# Side-chain changes in a nanobody designed against a Kp4 domain protein

The target is a killer toxin Kp4 domain-containing protein from leotiomyceta.

Target sequence: MRYSVLLVLAAGLLAEAATLDNCRGGLTYCGQGLLRKGNYYADIINSLSAAGQSTDQDHVNFSLFLCRGNDDVPFQRFCGAGRCVDGGAGRSDYCS

Starting nanobody, numbered sequentially rather than by an antibody scheme: DVQLVESGGGLVQPGGSLRLSCAASGFIFSIAYMGWFRQAPGKEREFIGAINWRDGETFYAVSVKGRFTISRDNSKNTLYLQMNSLRPEDTAVYYCAALVPTPGPGGYFKMYWGQGTLVTVSS

Structure prediction before any mutation:
Amino acid sequence: MRYSVLLVLAAGLLAEAATLDNCRGGLTYCGQGLLRKGNYYADIINSLSAAGQSTDQDHVNFSLFLCRGNDDVPFQRFCGAGRCVDGGAGRSDYCS
Amino acid sequence: DVQLVESGGGLVQPGGSLRLSCAASGFIFSIAYMGWFRQAPGKEREFIGAINWRDGETFYAVSVKGRFTISRDNSKNTLYLQMNSLRPEDTAVYYCAALVPTPGPGGYFKMYWGQGTLVTVSS
């Protein structure tokens, strides 16, 4: 196949197997970004539940989570549907 | 169209075992997450566990760890939940779920649910 499956940029988005890509400690991530980065679904669900938040589709995708660098991603806040913004490489995500 | 169909629920005695199946179709499994949830009458839906389809890595809620096992059959696109050492508090409707990335920029993950299968653990 001549097309790169990877639309992915050769750089960080190539972060391949989910299990090898830890989020960067100290940064805050949208749930949707964590899900692309690695195996964070269970961690997101556990974090939302521990914070008394809904585990529905919107909360999973559009909440901010603090990365502690070891798959521990405590919930910070819910941004609202569609309102969680990728802050770019090396930067925290944020609510719009 | 995404379809998730659970089967295998039923009545079982405490200490018994039961295996649930979820036949899945309509999405690219290697980029999605699948899992099991349950909901007891009058209670909120509870996460049980999930699998990353790409590498088979599994994650479990503390309440079921060591008793329940999630596995898959890639040739049949089927997710399994093996439940051992069942207790009355495991009585619930069990749901298969899939979290599937939407195409396009700014894509989010859409959650799909099966109709559920009832498991009753009772003497």

All structures and binding outcomes here are computed predictions, and none has been measured in an experiment.

## 1. Tyr33Phe

The first variant carries Tyr33Phe in CDR1, and predicted binding is about the same as for the starting design, which serves as the reference. Tyr33 hydrogen-bonds to the backbone of the target's Leu35 and Gly38 while lying against Leu35, Asn39 and Tyr41. Phenylalanine gives up the hydroxyl and its bonds, but keeps the packing and adds contact with target Gly38.

The ring therefore seems to do much of the work, perhaps because a buried hydroxyl must repay the cost of leaving water. The change is not kept.

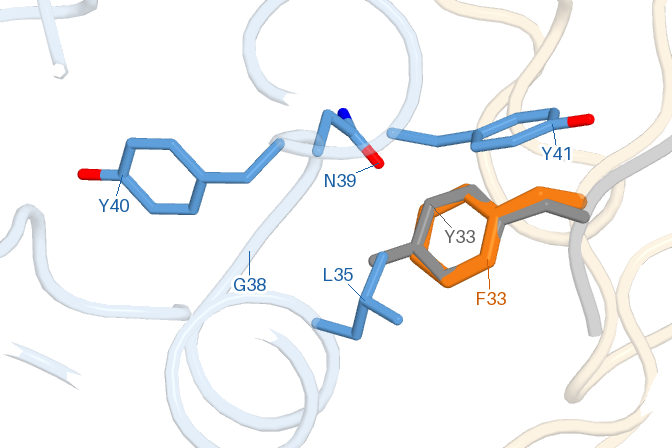
Tyr33Phe, with the old side chain in gray, the new one in orange, and target residues Leu35, Gly38, Asn39, Tyr40 and Tyr41 in blue. Dashes in these pictures mark polar contacts in a single prediction; the description keeps to bonds found in a majority of the models.

## 2. Gly107Trp

With Gly107Trp in CDR3, predicted binding is far weaker. In the reference, the backbone of Gly107 hydrogen-bonds to Arg36 on a target helix. The variant cannot be placed reliably on the target, so there are no new contacts to interpret. Glycine allows a close approach and unusual backbone angles, and a bulky indole may be incompatible with either. Gly107 stays.

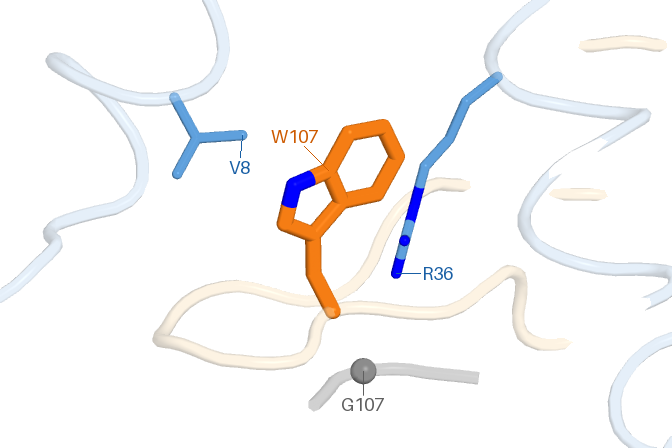
Gly107Trp, shown with target Val8 and Arg36.

## 3. Tyr108Asn

One residue further along CDR3, Tyr108Asn makes predicted binding much weaker. The tyrosine rests against the target's Asn61 and Phe62, whereas the asparagine variant yields no trustworthy model of the complex. A short, polar amide is probably a poor replacement for the broad nonpolar surface that tyrosine offers to a phenyl ring. The starting design remains the reference.

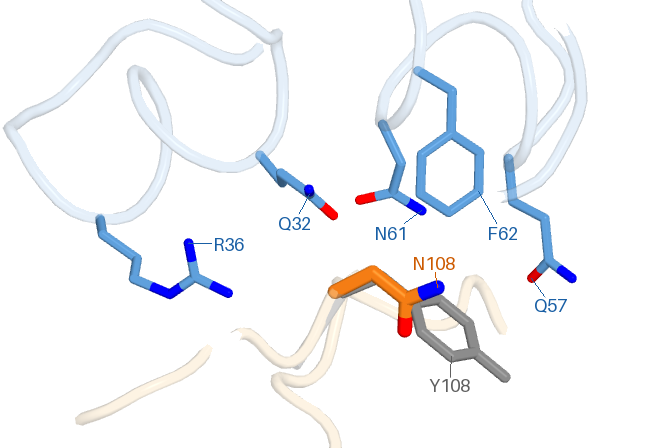
Tyr108Asn, with Gln32, Arg36, Gln57, Asn61 and Phe62 of the target.

## 4. Phe109Leu

The CDR3 change Phe109Leu gives far weaker predicted binding. Phe109 lies against target Leu35 and Arg36, and its backbone hydrogen-bonds to target Asn61, so it spans separate helical stretches of the site. With leucine, the position of the nanobody on the target becomes uncertain.

Leucine is also hydrophobic, which suggests that the size or flat shape of the ring matters here. The phenylalanine is retained.

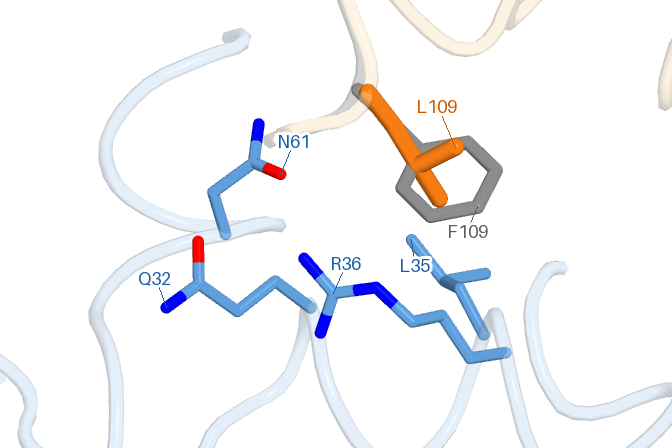
Phe109Leu, with the variant superimposed on the earlier design's pose, beside target Gln32, Leu35, Arg36 and Asn61.

## 5. Leu99Val

Near the start of CDR3, Leu99Val leaves predicted binding much weaker than the reference. Leu99 meets the hydrophobic patch formed by the target's Leu35 and Tyr41, which the nanobody's Tyr33 also touches. No dependable binding arrangement emerges for the valine variant. Being one carbon shorter and branched closer to the backbone, valine may fail to reach across that patch. The change is dropped.

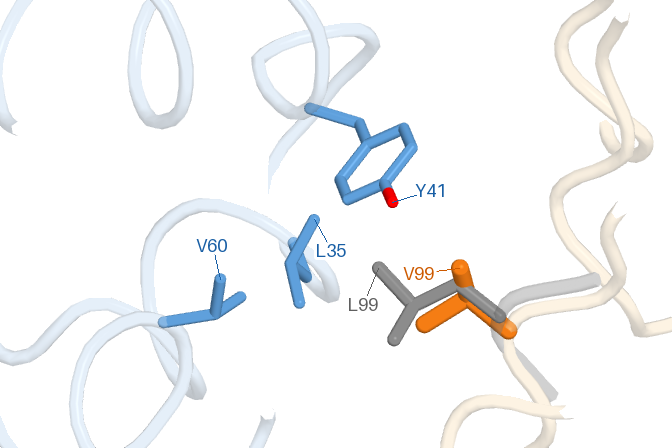
Leu99Val, shown with target Leu35, Tyr41 and Val60.

## 6. Gly106Glu

This variant puts Gly106Glu into CDR3, and predicted binding is stronger. Gly106 only brushes target Gln32, and the glutamate makes similarly marginal contact with target Arg36, so the contacts do not explain the gain.

A negative charge in the neighborhood of the arginine could help, as could a less flexible loop, but no salt bridge is seen. The variant becomes the reference, and Glu106 is carried forward.

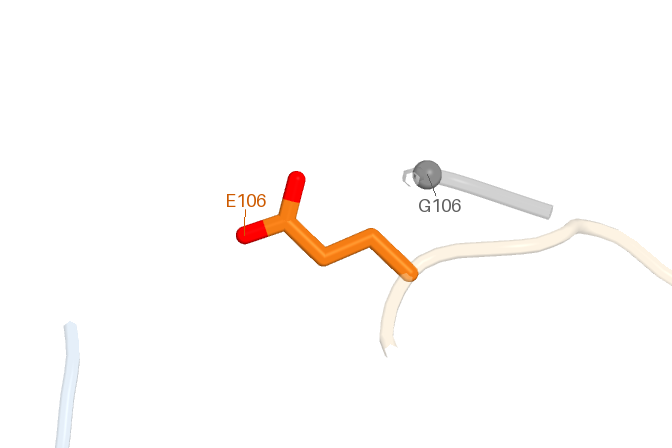
Gly106Glu, with no target residue near enough to be drawn.

## 7. Glu57Ser and Met111Tyr

Combining Glu57Ser in CDR2 with Met111Tyr in CDR3 strengthens predicted binding. The nanobody's Glu57 hydrogen-bonds to target Asn39, while the serine has no lasting contact with the target. In the reference, Met111 leans on target Gln57 and bonds to it through its own backbone. Tyrosine preserves this, extends the packing to target Tyr41 and Asp56, and adds a hydrogen bond to Tyr41.

A ring tipped with a hydroxyl suits this partly aromatic, partly polar surface and is a plausible source of the gain, although the two changes are not tested separately. Both join Glu106 in the new reference.

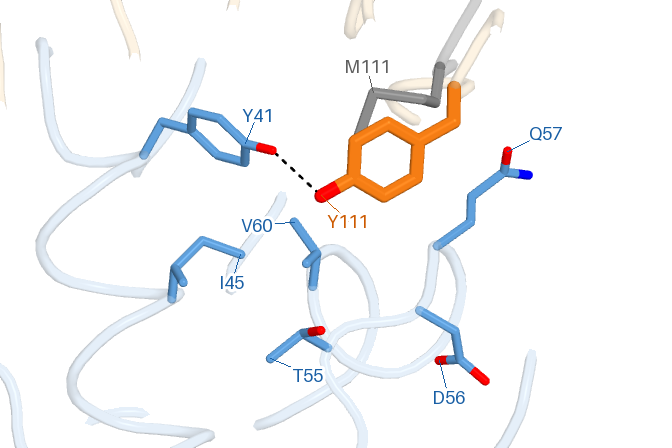
Met111Tyr among target residues Tyr41, Ile45, Thr55, Asp56, Gln57 and Val60.

## 8. Phe59Trp and Tyr111Lys

When Phe59Trp in CDR2 is paired with Tyr111Lys in CDR3, predicted binding is far weaker. Tryptophan keeps the contact that Phe59 makes with target Ala42 and also reaches Asn46. Lysine retains only the backbone hydrogen bond to target Gln57, losing the tyrosine's packing and its bond to target Tyr41.

Replacing a well-seated ring with a flexible, charged chain looks the likelier cause, though the tryptophan may contribute. Neither change is kept.

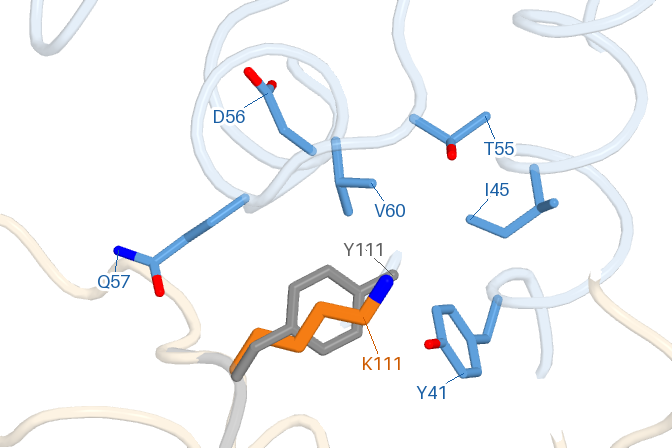
Tyr111Lys, with the target's Tyr41, Ile45, Thr55, Asp56, Gln57 and Val60.

## 9. Ala50Val

With Ala50Val in CDR2, predicted binding becomes stronger. Alanine and valine each touch target Tyr41, but in the variant the nanobody's framework residue Phe47 also settles against that ring.

The two additional methyl groups probably fill spare room and make the hydrophobic surroundings of Tyr41 more complete. The reference now carries Val50 along with Ser57, Glu106 and Tyr111.

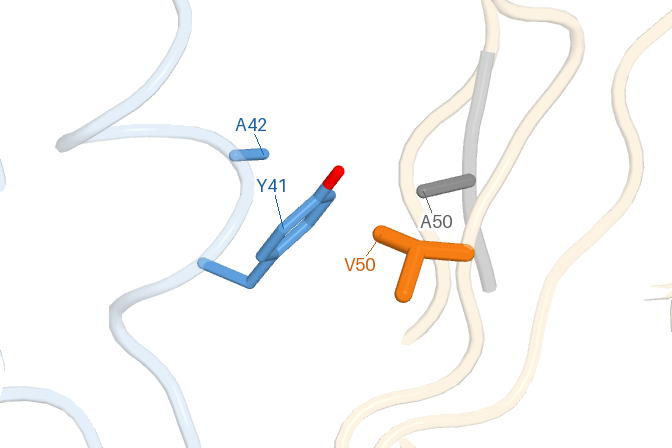
Ala50Val beside target Tyr41 and Ala42.

## 10. Tyr33Trp and Pro105Ile

Tyr33Trp in CDR1 and Pro105Ile in CDR3 together weaken predicted binding. In the current reference, Tyr33 hydrogen-bonds to the target backbone at Leu35, Gly38, Asn39 and Tyr40. Tryptophan lies against target Leu35, Asn39 and Tyr41 but makes none of those bonds. Meanwhile, the backbone hydrogen bond from Pro105 to target Arg36 gives way to a glancing contact from isoleucine.

A new contact between the nanobody's Phe109 and target Gln32 does not make up the difference. The larger ring may fit less well, or CDR3 may miss the rigidity of proline, and this variant cannot distinguish the two. The reference stands.

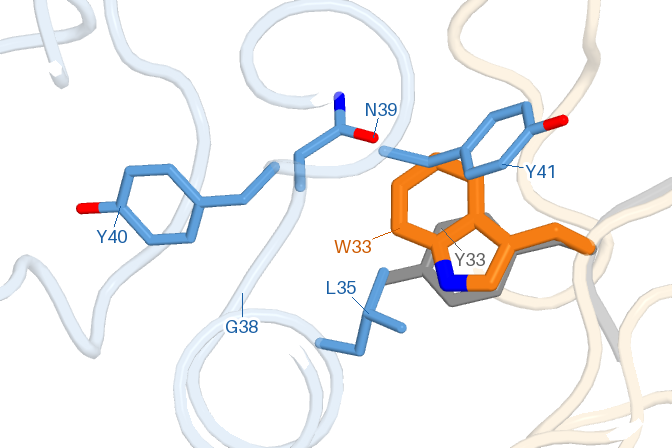
Tyr33Trp, with the old binder superimposed on the new pose, near target Leu35, Gly38, Asn39, Tyr40 and Tyr41.

## 11. Trp53Leu

Predicted binding is essentially unchanged by Trp53Leu in CDR2. Trp53 covers target Arg36, Lys37 and Gly38 and shares a main-chain hydrogen bond with Gly38, whereas leucine makes no persistent contact. The nanobody's Phe47 also loses touch with target Tyr41.

The neighboring binder residue Arg54, however, gains contact with target Leu20 and hydrogen bonds to the backbone of Leu35 and Arg36. This rearrangement may offset the losses, so a residue with extensive contacts need not be indispensable. The reference keeps Trp53.

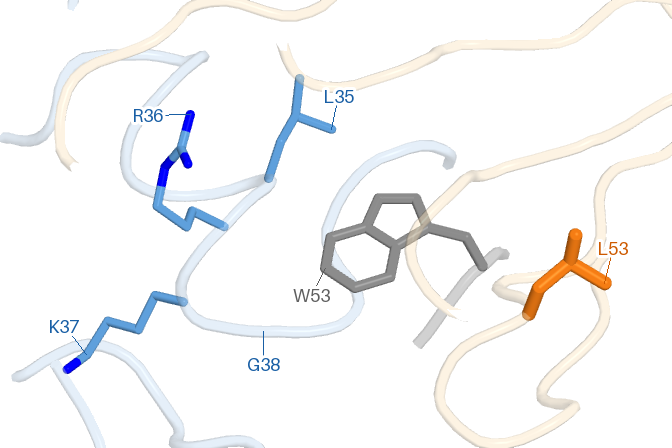
Trp53Leu, shown with target Leu35, Arg36, Lys37 and Gly38.

## 12. Val50Tyr and Pro105Glu

The variant with Val50Tyr in CDR2 and Pro105Glu in CDR3 has weaker predicted binding. Tyrosine keeps valine's contact with target Tyr41, adds Ala42 and hydrogen-bonds to Asn39. Glutamate at 105 only grazes target Arg36, despite its opposite charge, and the backbone bond made by proline is gone.

Both variants that replace Pro105 lose this bond and fare worse, which casts suspicion on that position. Each includes a second change, however, and here the tyrosine could be too bulky in spite of its added contacts. Both changes are discarded.

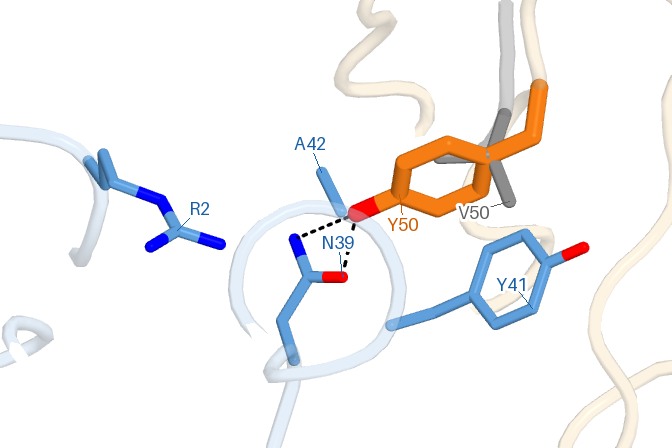
Val50Tyr, with Arg2, Asn39, Tyr41 and Ala42 of the target.

## 13. Tyr111Ile

Made on its own in CDR3, Tyr111Ile gives much weaker predicted binding. Isoleucine still touches target Gln57 and keeps the backbone bond to it. What disappears is the engagement of target Tyr41: the packing and hydrogen bond from position 111, and the contact from the nanobody's Phe47.

This single change shows that Tyr111 matters in the reference. Isoleucine, like lysine, fails to engage Tyr41, so the tyrosine's reach to that ring is probably what counts. Tyr111 stays.

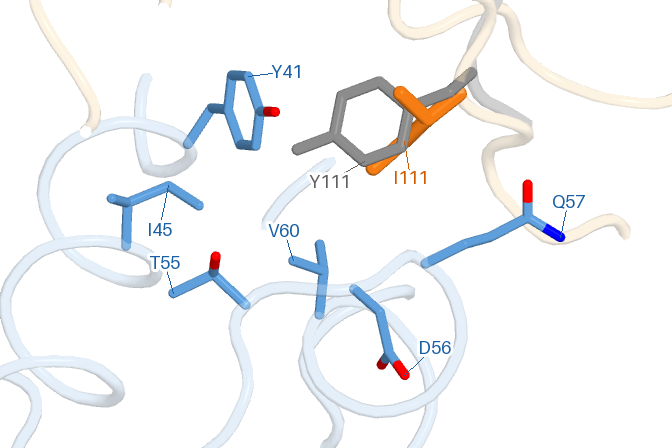
Tyr111Ile among target residues Tyr41, Ile45, Thr55, Asp56, Gln57 and Val60.

## 14. Tyr108Asn and Phe109Val

With the adjacent CDR3 changes Tyr108Asn and Phe109Val, predicted binding is far weaker. Asn108 still touches target Asn61 and Phe62. Val109 keeps the contact with target Leu35 and the backbone bond to Asn61, but no longer reaches Arg36.

The effect spreads to CDR1, where Tyr33 loses its packing against target Leu35 and its bonds to the backbone of Leu35 and Gly38, while gaining a bond to Asn39. The large CDR3 side chains may thus help to seat the rest of the interface. The loss cannot be divided between the changes, although Tyr108Asn alone is very damaging in the starting design. Neither is carried forward.

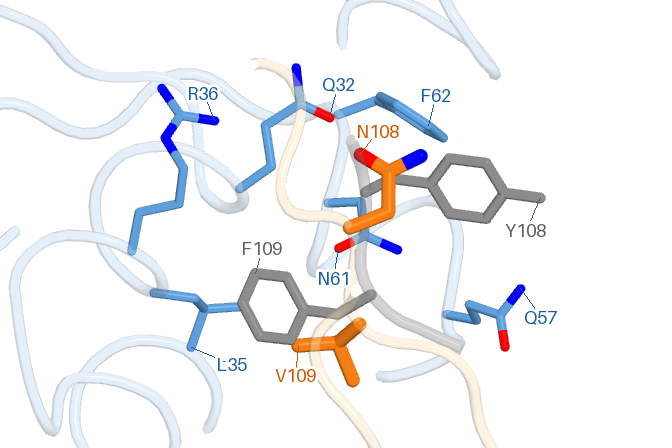
Phe109Val and Tyr108Asn, with target Gln32, Leu35, Arg36, Gln57, Asn61 and Phe62.

## 15. Tyr108Met

Tyr108Met in CDR3 leaves predicted binding about level with the reference. Methionine takes over the tyrosine's contacts with target Asn61 and Phe62 and also touches Gln57.

Set beside the asparagine variants, this suggests that position 108 needs a sizeable, mostly nonpolar side chain, which does not have to be aromatic. As there is no clear gain, the tyrosine is kept.

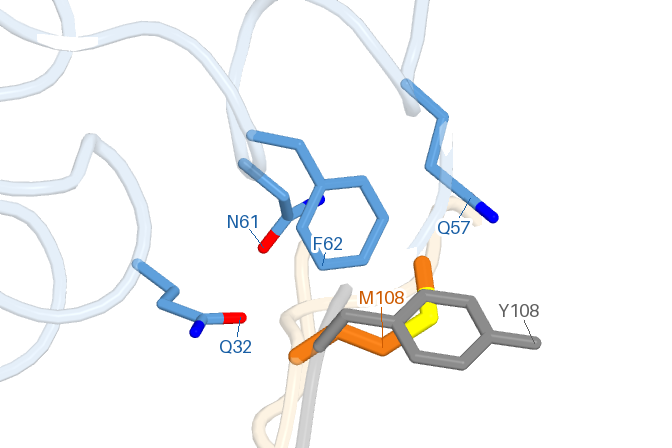
Tyr108Met beside the target's Gln32, Gln57, Asn61 and Phe62.

## 16. Arg54Lys

The CDR2 change Arg54Lys makes no appreciable difference to predicted binding. Either residue forms a salt bridge with Asp21 in a target loop, rests against target Gly38 and shares a main-chain hydrogen bond with it. A long side chain with a positive tip appears to serve equally well in either form. The reference retains Arg54.

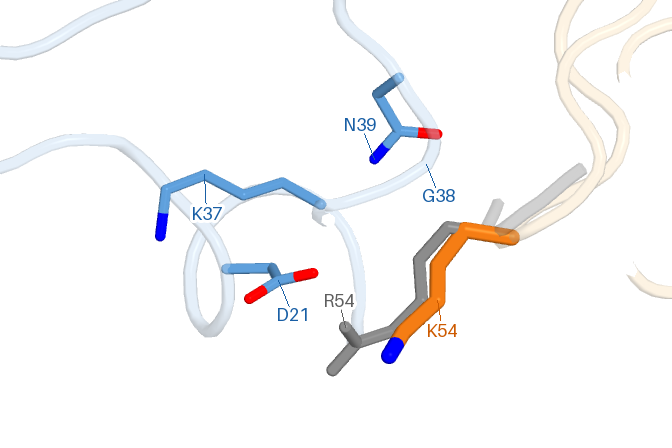
Arg54Lys, shown with target Asp21, Lys37, Gly38 and Asn39.

## 17. Phe59Ile

After Phe59Ile in CDR2, predicted binding is weaker. The phenyl ring lies across target Ala42 and Asn46, about one helical turn apart, while isoleucine touches only Ala42. The shorter, branched side chain probably covers too little of the helix face. The change is not adopted.

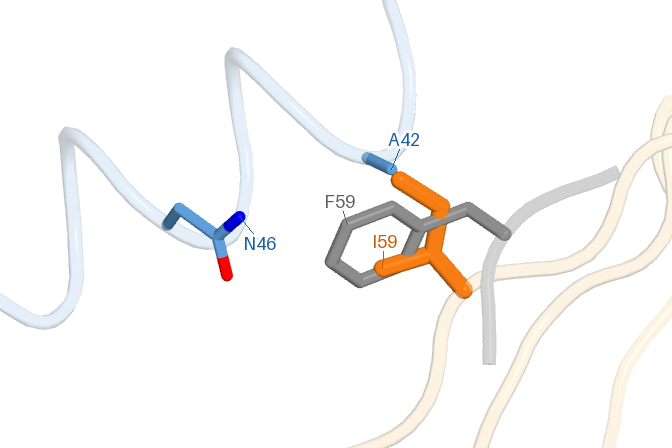
Phe59Ile, with target Ala42 and Asn46.

## The final design and what the target favors

The best design is variant 9, which carries Ala50Val, Glu57Ser, Gly106Glu and Met111Tyr. Its predicted binding is far stronger than that of the starting nanobody, and its interface is modelled with confidence.

Final sequence: DVQLVESGGGLVQPGGSLRLSCAASGFIFSIAYMGWFRQAPGKEREFIGVINWRDGSTFYAVSVKGRFTISRDNSKNTLYLQMNSLRPEDTAVYYCAALVPTPGPEGYFKYYWGQGTLVTVSS

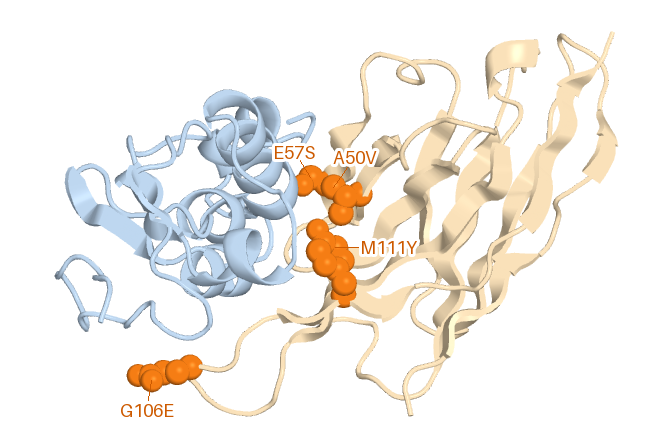
The whole final complex, with the target in pale blue, the nanobody in pale orange and the side chains that differ from the start as orange spheres.

The predictions favor a binder that surrounds the target's Leu35 and Tyr41 with well-fitted hydrophobic side chains. On the nanobody, that means tyrosine or phenylalanine at 33, valine at 50, leucine at 99, phenylalanine at 109 and tyrosine at 111, with framework Phe47 alongside. Around this core, they favor phenylalanine at 59 to span target Ala42 and Asn46, and a large, mostly nonpolar residue such as tyrosine or methionine at 108 to cover target Asn61 and Phe62.

Much of the modelled polar contact comes from the CDR3 backbone, which bonds to target Arg36, Gln57 and Asn61. The nanobody's Gly107 is best preserved, as is Pro105 on less direct evidence, and glutamate is preferred to glycine at 106 for reasons the contacts leave open. There is more freedom in parts of CDR2: arginine or lysine at 54 can pair with target Asp21, position 53 tolerates leucine, and serine is accepted at 57 in the company of Tyr111.

The changes to avoid, according to the predictions, are smaller side chains at binder positions 59, 99 and 109, a short polar residue at 108, bulk at 107, and replacements at 111 that let go of target Tyr41. Preserving hydrophobic character alone is not enough, since even Leu99Val and Phe109Leu make predicted binding far weaker.